An isoleucine in a surface loop, with a glutamate as its next neighbour, marked the site on the target, a C-type lectin domain-containing protein from Episquamata. Against it lay a helical minibinder of 63 residues. All structures and binding effects described here came from computed models of the complex, and none was measured.

Target sequence: MPFSSLSSSSEAPLHQVNGWMPWTTPAQLPGAPATPVGCCPDGWAGYERRCYHFAEAEKNWTSSKSDCSSLNASLTVVDSQEEMNFLRRYKTPADYWIGLRRDLETDPWRWIDGTIFNNWFPVGGLGECAYVNQRGIASSSCAIEQAWICSKPASR

Starting binder: SDAELFRRVLEFMREAVARGEPALSVEEIRGLGDFYARFRGAATPEEKREFARLFHELEDQAQ

A model of the two together, with the target as the first chain:
């Protein structure tokens, strides 16, 4: 016995045909969009219950961090290979700051939430601020001005 | 002027990238980073984008 959908959806087996009356076309209702499970602001991309903003201006790492904070977000953290793949597919070819930084080359990398990075992906380069490029994660001087990625939890 | 200096540094970086092997030591790359931090105010937005692209290439070569 399928345990499946017990909802009664026999209201309209579609179809219908060419002569269907236009007023039965679904109306555009305010506040009734088919929002996904994780709602995101307009212009943000949703993935796995987080919202991502790919900012195309050019700012240094610190200013990028401040801009994300003004949107109630932070420079993005990357917690899985699947999330990494999403970011690399979704971004333009530009280089984007992420929320990973160190004070000195000999210091551990830290995520913007203070968590020490556990080195599950390589961070190339000798800089103090990390960014995503077409090949993975690299590092550079935090003064370099480039695009950045903010993220925040999706609203419900 | 600082603008002329920035353009000369960009030309130096273009030539270094074109050599293809690690053209610059780690210390030279850090010097370019310090230069940018000090002189970026004299650069146009397009020059800043080019600096960033060339700088990342030089960093990649030095790895």
């Amino acid at each position: 016995m399928p345990f499946s959908s017990l909802s009664s959806s026999s209201e309209a087996p579609l179809h219908q045909v060419n002569g269907w009356m236009p007023w039965t076309t679904p109306a555009q209702l305010p506040g009734a969009p088919a929002t996904p499970v994780g709602c995101c602001p307009d212009g943000w991309a949703g993935y796995e219950r987080r919202c991502y903003h790919f900012a195309e201006a050019e700012k240094n790492w610190t200013s990028s961090k401040s801009d994300c904070s003004s949107l109630n977000a932070s420079l993005t953290v990357v917690d899985s290979q699947e999330e990494m793949n999403f970011l690399r597919r979704y971004k333009t070819p530009a280089d984007y700051w992420i929320g990973l930084r160190r004070d000195l080359e000999t210091d551990p990398w830290r995520w913007i939430d203070g968590t020490i990075f556990n080195n599950w992906f390589p961070v190339g380069g000798l800089g103090e601020c990390a960014y995503v490029n077409q090949r993975g994660i690299a590092s550079s001087s935090c003064a370099i001005e480039q695009a950045w990625i903010c993220s925040k939890p999706a609203s419900r | 002027s600082d603008a002329e200096l920035f353009r000369r540094v960009l030309e130096f970086m273009r030539e270094a990238v074109a050599r293809g092997e690690p053209a610059l030591s780690v210390e030279e790359i850090r010097g370019l980073g310090d230069f940018y931090a000090r002189f970026r105010g004299a650069a146009t937005p397009e020059e800043k984008r080019e600096f960033a692209r060339l700088f990342h290439e030089l960093e990649d070569q030095a790895q």

In the starting model, binder residues Tyr36, Phe51 and Phe55 gathered around that isoleucine, the target's Ile144, while Arg40 and Lys48 paired with the adjacent Glu145. Each mutant was built on the best design so far, the incumbent, and compared with it. Replacements always refer to the binder.

Phe51Trp + Gln63Leu was predicted to be very harmful. Phe51, in the third helix, had rested against the target's Ile144, and the terminal Gln63 had hydrogen-bonded to the backbone of target Gly125. The mutant gave no reliable complex. Tryptophan may have been too bulky, and a leucine side chain cannot make that hydrogen bond, but the two effects could not be separated.

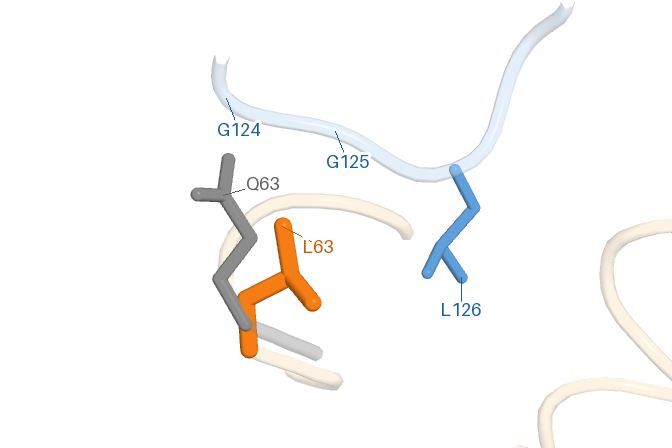
Gln63Leu beside target Gly124, Gly125 and Leu126, with the old side chain in gray, the new one in orange and target residues in blue. Throughout, dashed lines are the polar contacts of just the one model drawn; the discussion ignores those that don't recur across predictions.

Gly33Ala + Gly41Ser + Ala52Arg was predicted to be harmless, though no improvement. Where Ala52 had only grazed the target, arginine reached Glu58 with a salt bridge, lay against Ile144 and hydrogen-bonded to the Glu145 backbone. Ala33 brushed the target and Ser41 stayed clear. Meanwhile binder Tyr36 traded target Ala143 and Ile144 for Glu145, and Val26 lost target Leu126. Gains and losses may have cancelled, and the starting design remained the incumbent.

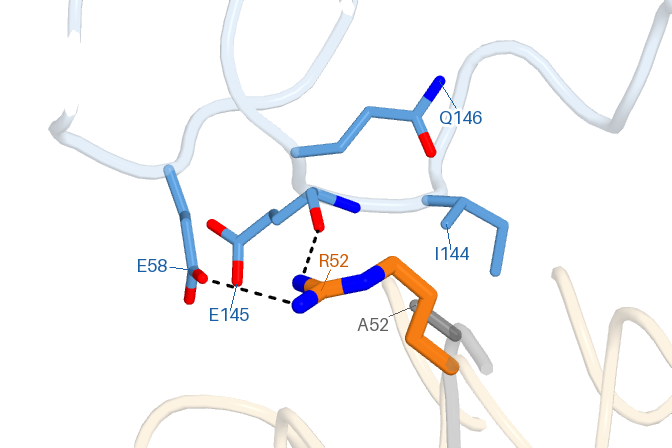
Ala52Arg with target Glu58, Ile144, Glu145 and Gln146.

For Tyr36Glu + Phe51Tyr the prediction was severely harmful, and no dependable binding mode emerged. Both original rings had touched the target's Ile144, with Tyr36, from the second helix, also covering Ala143. A carboxylate and an added hydroxyl plausibly suited this nonpolar patch poorly, especially with the target's acidic Glu145 so near.

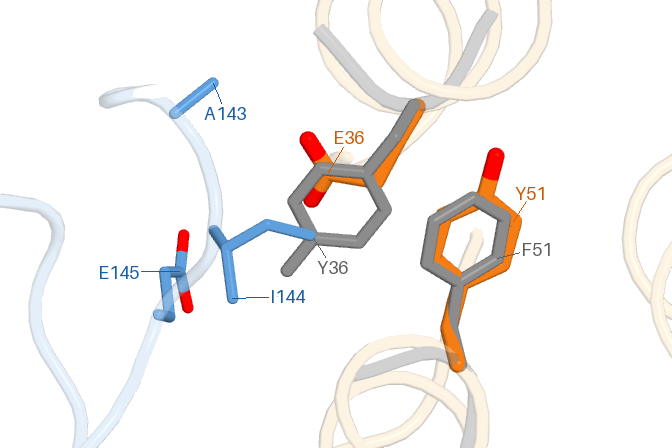
Tyr36Glu + Phe51Tyr, overlaid on the earlier pose, with target Ala143, Ile144 and Glu145.

Ala52Leu + His56Ser also came out as strongly harmful in the prediction. His56 had lain against target Asp95 and Tyr131, hydrogen-bonding to Tyr131 and Gln146, and serine was probably too short to do the same. Leucine added branched bulk near the target's Ile144. With the mutant's placement uncertain, either could have been responsible.

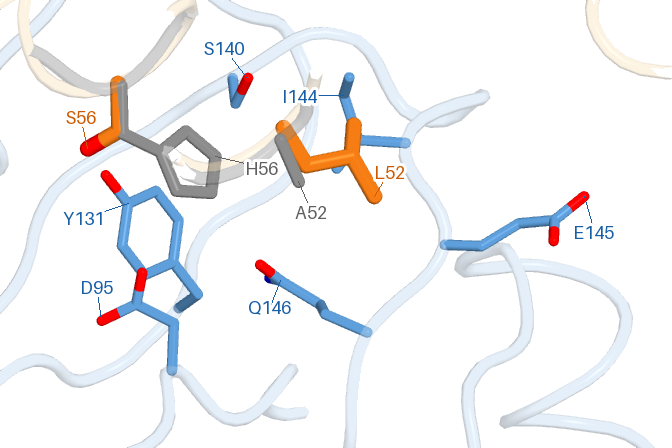
His56Ser + Ala52Leu, overlaid on the earlier pose, with target Asp95, Tyr131, Ile144 and Gln146.

The modelled effect of Arg49Gln + Ala52Ser + Gln63Gly was very harmful, leaving no credible complex. It removed the charge that had paired with the target's Glu58, put a hydroxyl near Ile144 and stripped away the side chain that had met Gly124 and Gly125. Losing attachments at separate edges of the site may have been too much at once.

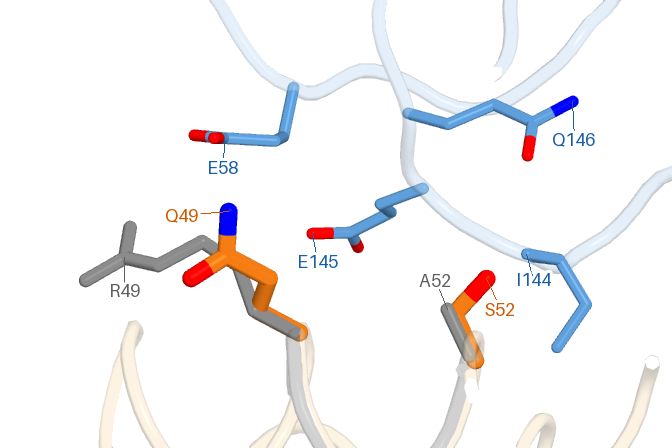
Arg49Gln + Ala52Ser, overlaid on the earlier pose, with target Glu58, Ile144, Glu145 and Gln146.

Tyr36Trp + Phe51Leu was computed to be highly harmful, and the binder could not be placed with confidence. Both side chains that had flanked the target's Ile144 stayed hydrophobic, but one grew and the other shrank. This suggested that shape mattered here as well as nonpolar character.

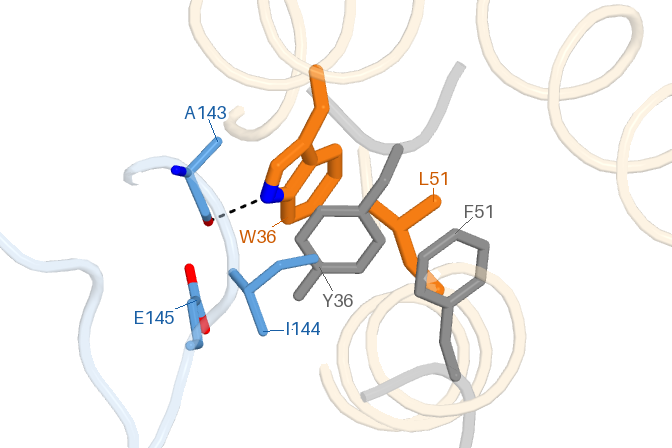
Tyr36Trp + Phe51Leu near target Ala143, Ile144 and Glu145.

With Arg30Glu + Arg40Glu + Phe51Tyr, the predicted result was again severely harmful. The two arginines of the second helix had formed salt bridges to target Glu105 and Glu145, so reversing them would set acid against acid. Repulsion was a likely reason that no convincing complex formed, although the tyrosine beside target Ile144 had appeared in an earlier failure too.

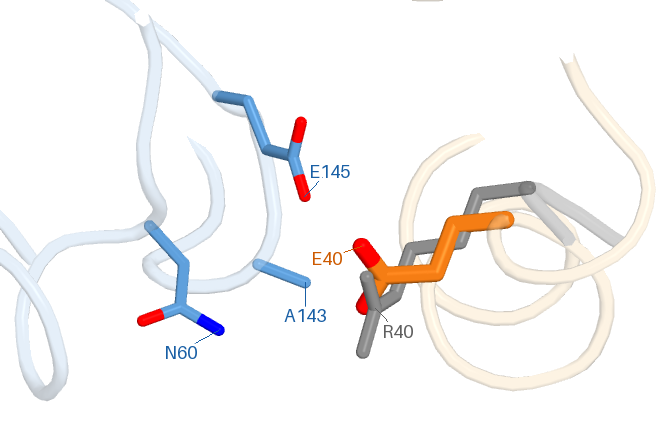
Arg40Glu near target Asn60, Ala143 and Glu145.

Leu10Ile + Glu47Asp + Phe55Leu was predicted to be helpful and became the incumbent. Positions 10 and 47 had no persistent contact with the target before or after. Leu55 kept the contact that phenylalanine had made with target Ile144, and binder Ala52 now settled against that isoleucine too. The smaller side chain may have allowed the third helix to sit closer, though its contribution was not isolated.

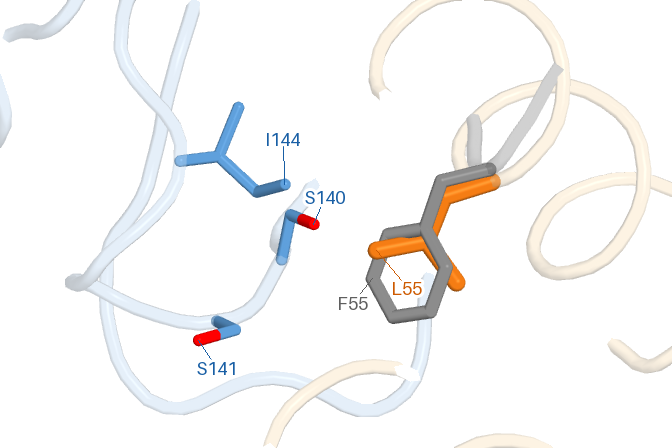
Phe55Leu with target Ser140, Ser141 and Ile144.

Made on this new incumbent, Lys48Arg + Ala52Leu + Glu59Gln was predicted to be strongly harmful and yielded no trustworthy arrangement. Arginine kept the charge that faced the target's Glu145 but changed its geometry, and glutamine neutralized the group that had hydrogen-bonded to target Ser140. Leucine may have crowded Ile144. Since the longer arginine had been accommodated at position 52, any such problem was probably one of branching or chemistry more than size.

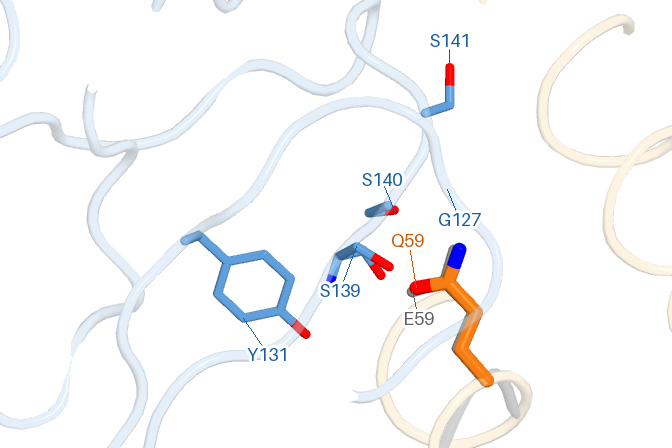
Glu59Gln, overlaid on the earlier pose, with target Tyr131, Ser139, Ser140 and Ser141.

Arg40Asn + Lys48Asn + Leu55Met proved very harmful in the models, which no longer offered a reliable complex. Short, neutral asparagines replaced the basic residues that had held the target's Glu145, probably leaving that carboxylate without a partner. Any effect of methionine against target Ile144 was hidden by this change.

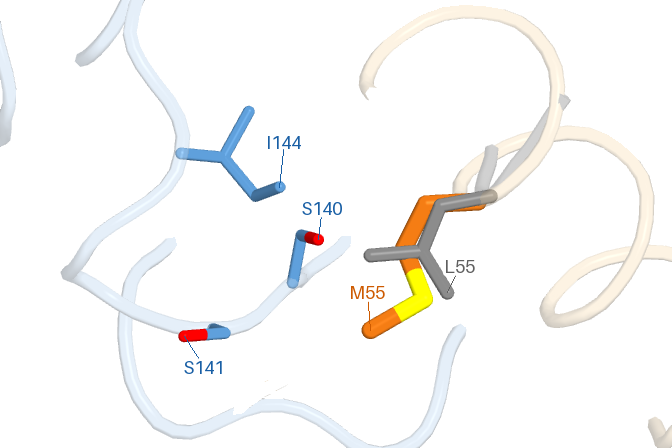
Leu55Met near target Ser140, Ser141 and Ile144.

Ile29Leu + Leu55Phe was predicted to be harmful, though less drastically. In the second helix, Ile29 had leaned on the target's Leu126, and leucine failed to keep that contact. The restored phenylalanine still touched target Ile144, but binder Ala52 lost its hold there. That fitted the idea that leucine at 55 allowed a closer approach, although the loss at 29 could also have explained the decline.

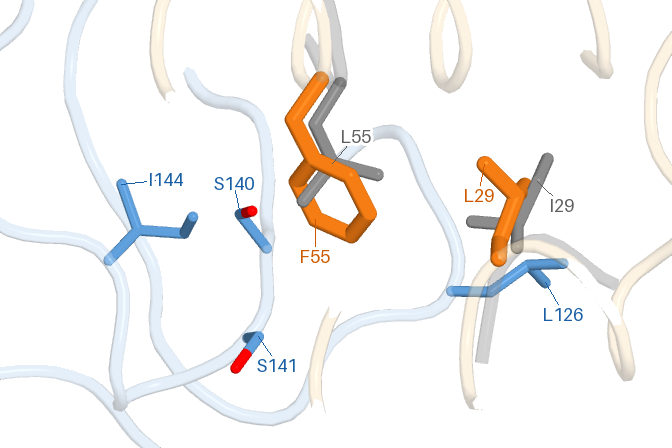
Leu55Phe + Ile29Leu with target Leu126, Ser140, Ser141 and Ile144.

At the same positions, Ile29Gln + Leu55Ile was computed to be severely harmful. Gln29 still met the target's Leu126 and Ile55 still met Ile144, while Ala52 again lost its packing. These contacts hardly explained so large a drop. A polar amide against leucine, or a beta-branched side chain within the helix, may have fitted poorly.

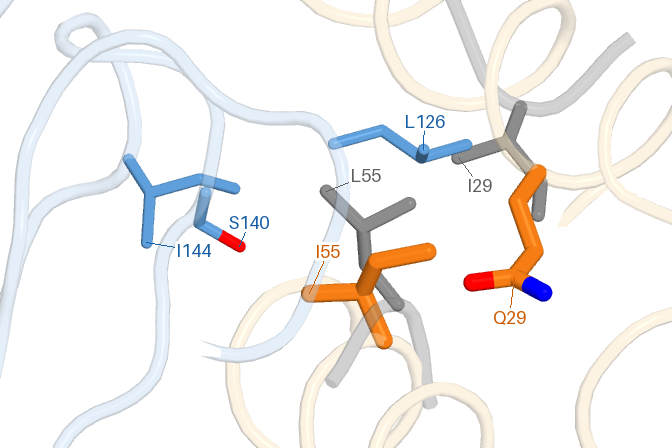
Leu55Ile + Ile29Gln with target Leu126, Ser140 and Ile144.

The prediction for Tyr36Val + Asp47Glu was harmful. Valine only skimmed the target's Ala143 and Ile144, which the ring had covered, and binder Arg40 lost its salt bridge to Glu145. Position 47 remained out of contact. Binder Arg30 gained packing against target Glu105, and the Gly33 backbone found a hydrogen bond to target Ser141, but these apparently did not compensate.

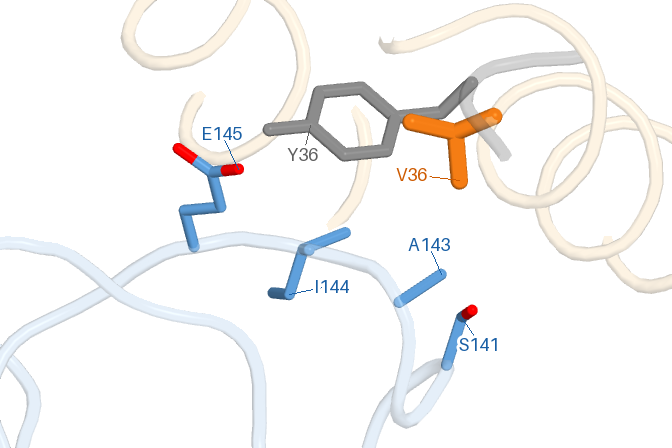
Tyr36Val with target Ser141, Ala143, Ile144 and Glu145.

Met13Leu + Pro22Gly was modelled as helpful, and took over as the incumbent. Neither position, one in the first helix and one in the following loop, made steady contact with the target. Yet binder Arg30 now lay along target Glu105 and hydrogen-bonded to the Leu126 backbone, and Tyr36 gained a hydrogen bond to Glu145, while His56 lost its bond to Tyr131. The effect was presumably indirect, perhaps through altered core packing or a more flexible loop that repositioned the second helix.

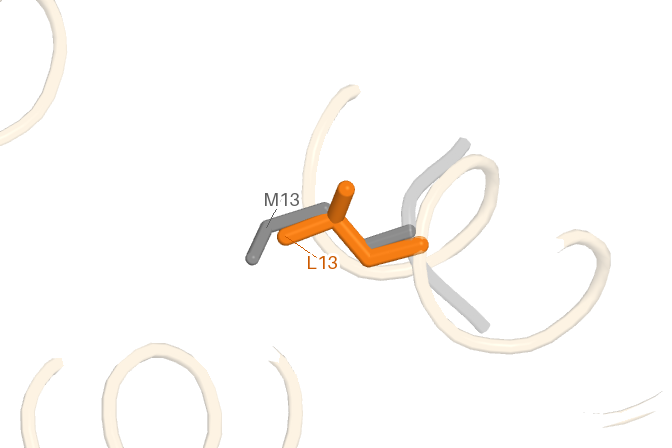
Met13Leu, with no target residue near enough to be drawn.

Against that design, Ala37Ser + Ala52Pro + Glu59Arg was predicted to be highly harmful, with no well-defined complex. Both alanines had lightly touched the target's loop at Ala143 and Ile144. Proline probably disturbed the third helix, and arginine replaced the carboxylate that had hydrogen-bonded to target Ser140 with a longer group of opposite charge. Either might have sufficed.

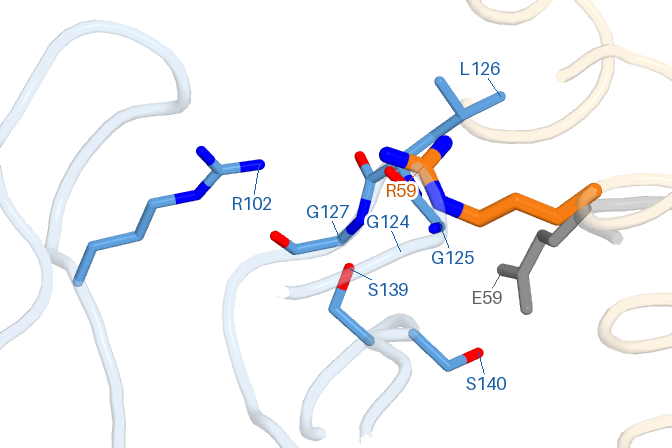
Glu59Arg, overlaid on the earlier pose, with target Arg102, Leu126, Ser139 and Ser140.

Arg30Ile + Arg40Gln + Asp60Ala was likewise very harmful by prediction. The salt bridges from these positions to target Glu105, Glu145 and Arg135 all disappeared, as did Arg30's bond to the Leu126 backbone. Ile30 and Gln40 made only glancing contact, and Ala60 none that lasted. Binder Tyr36 also lost its hydrogen bond and Phe51 left target Ile144, suggesting that the charged rim helped to seat the nonpolar centre.

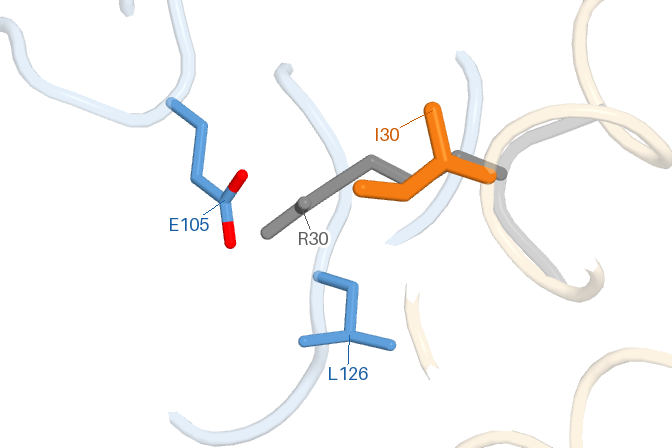
Arg30Ile with target Glu105 and Leu126.

Gly33Ala + Tyr36Phe + Ala37Glu was predicted to be strongly harmful. Ala33, like glycine, merely brushed the target's Ser141. Phe36 still covered Ala143 and Ile144 but lacked the hydroxyl that had bonded to Glu145, and Glu37 pressed against Ala143, bringing negative charge towards that acidic loop. Binder Arg30 lost its packing and backbone bond, and Arg49 its packing against target Glu58. Since Ala33 had been tolerated in another combination, the other replacements were the likelier causes.

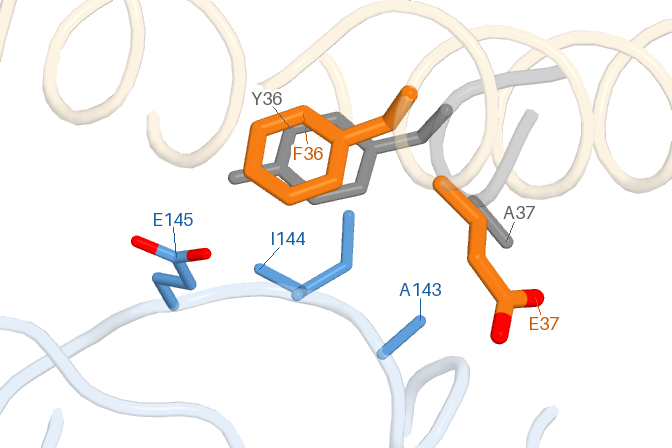
Tyr36Phe + Ala37Glu with target Ala143, Ile144 and Glu145.

The best design therefore carried Leu10Ile + Met13Leu + Pro22Gly + Glu47Asp + Phe55Leu. It was predicted to bind far better than the starting design, with a confidently modelled interface.

Final binder: SDAELFRRVIEFLREAVARGEGALSVEEIRGLGDFYARFRGAATPEDKREFARLLHELEDQAQ

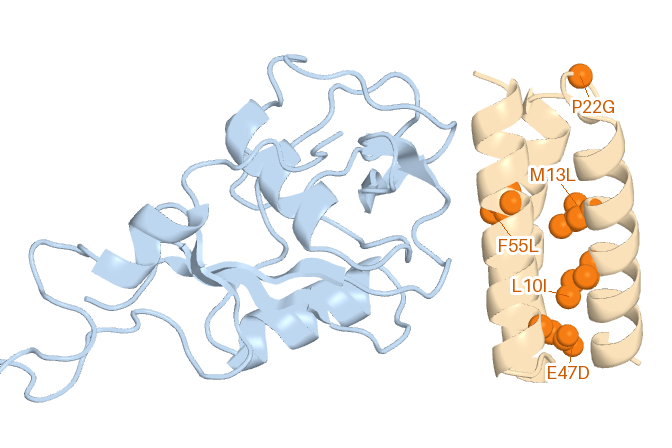
The final complex, with the target in pale blue, the binder in pale orange and side chains that differ from the start as orange spheres.

The predictions favored a closely fitted nonpolar cover for the target's Ile144, made from binder Tyr36, Phe51 and Leu55, with the tyrosine hydroxyl reaching Glu145. Val26 and Ile29 supplied a second hydrophobic contact at target Leu126. Around these, the models favored long basic side chains facing the target's glutamates: Arg30 for Glu105, Arg40 and Lys48 for Glu145, and Arg49 for Glu58. Binder Asp60 answered target Arg135, His56 and Glu59 hydrogen-bonded to target Gln146 and Ser140, and Gln63 rested against Gly124.

Because replacements always came in groups, these preferences remained inferences. The predictions argued against neutralizing or reversing the charged rim, placing acids near the target's Glu145, reshaping the rings at binder positions 36 and 51, shortening His56 or putting proline in the third helix. Both predicted gains came from modest changes, mostly away from the interface, that left those side chains in place.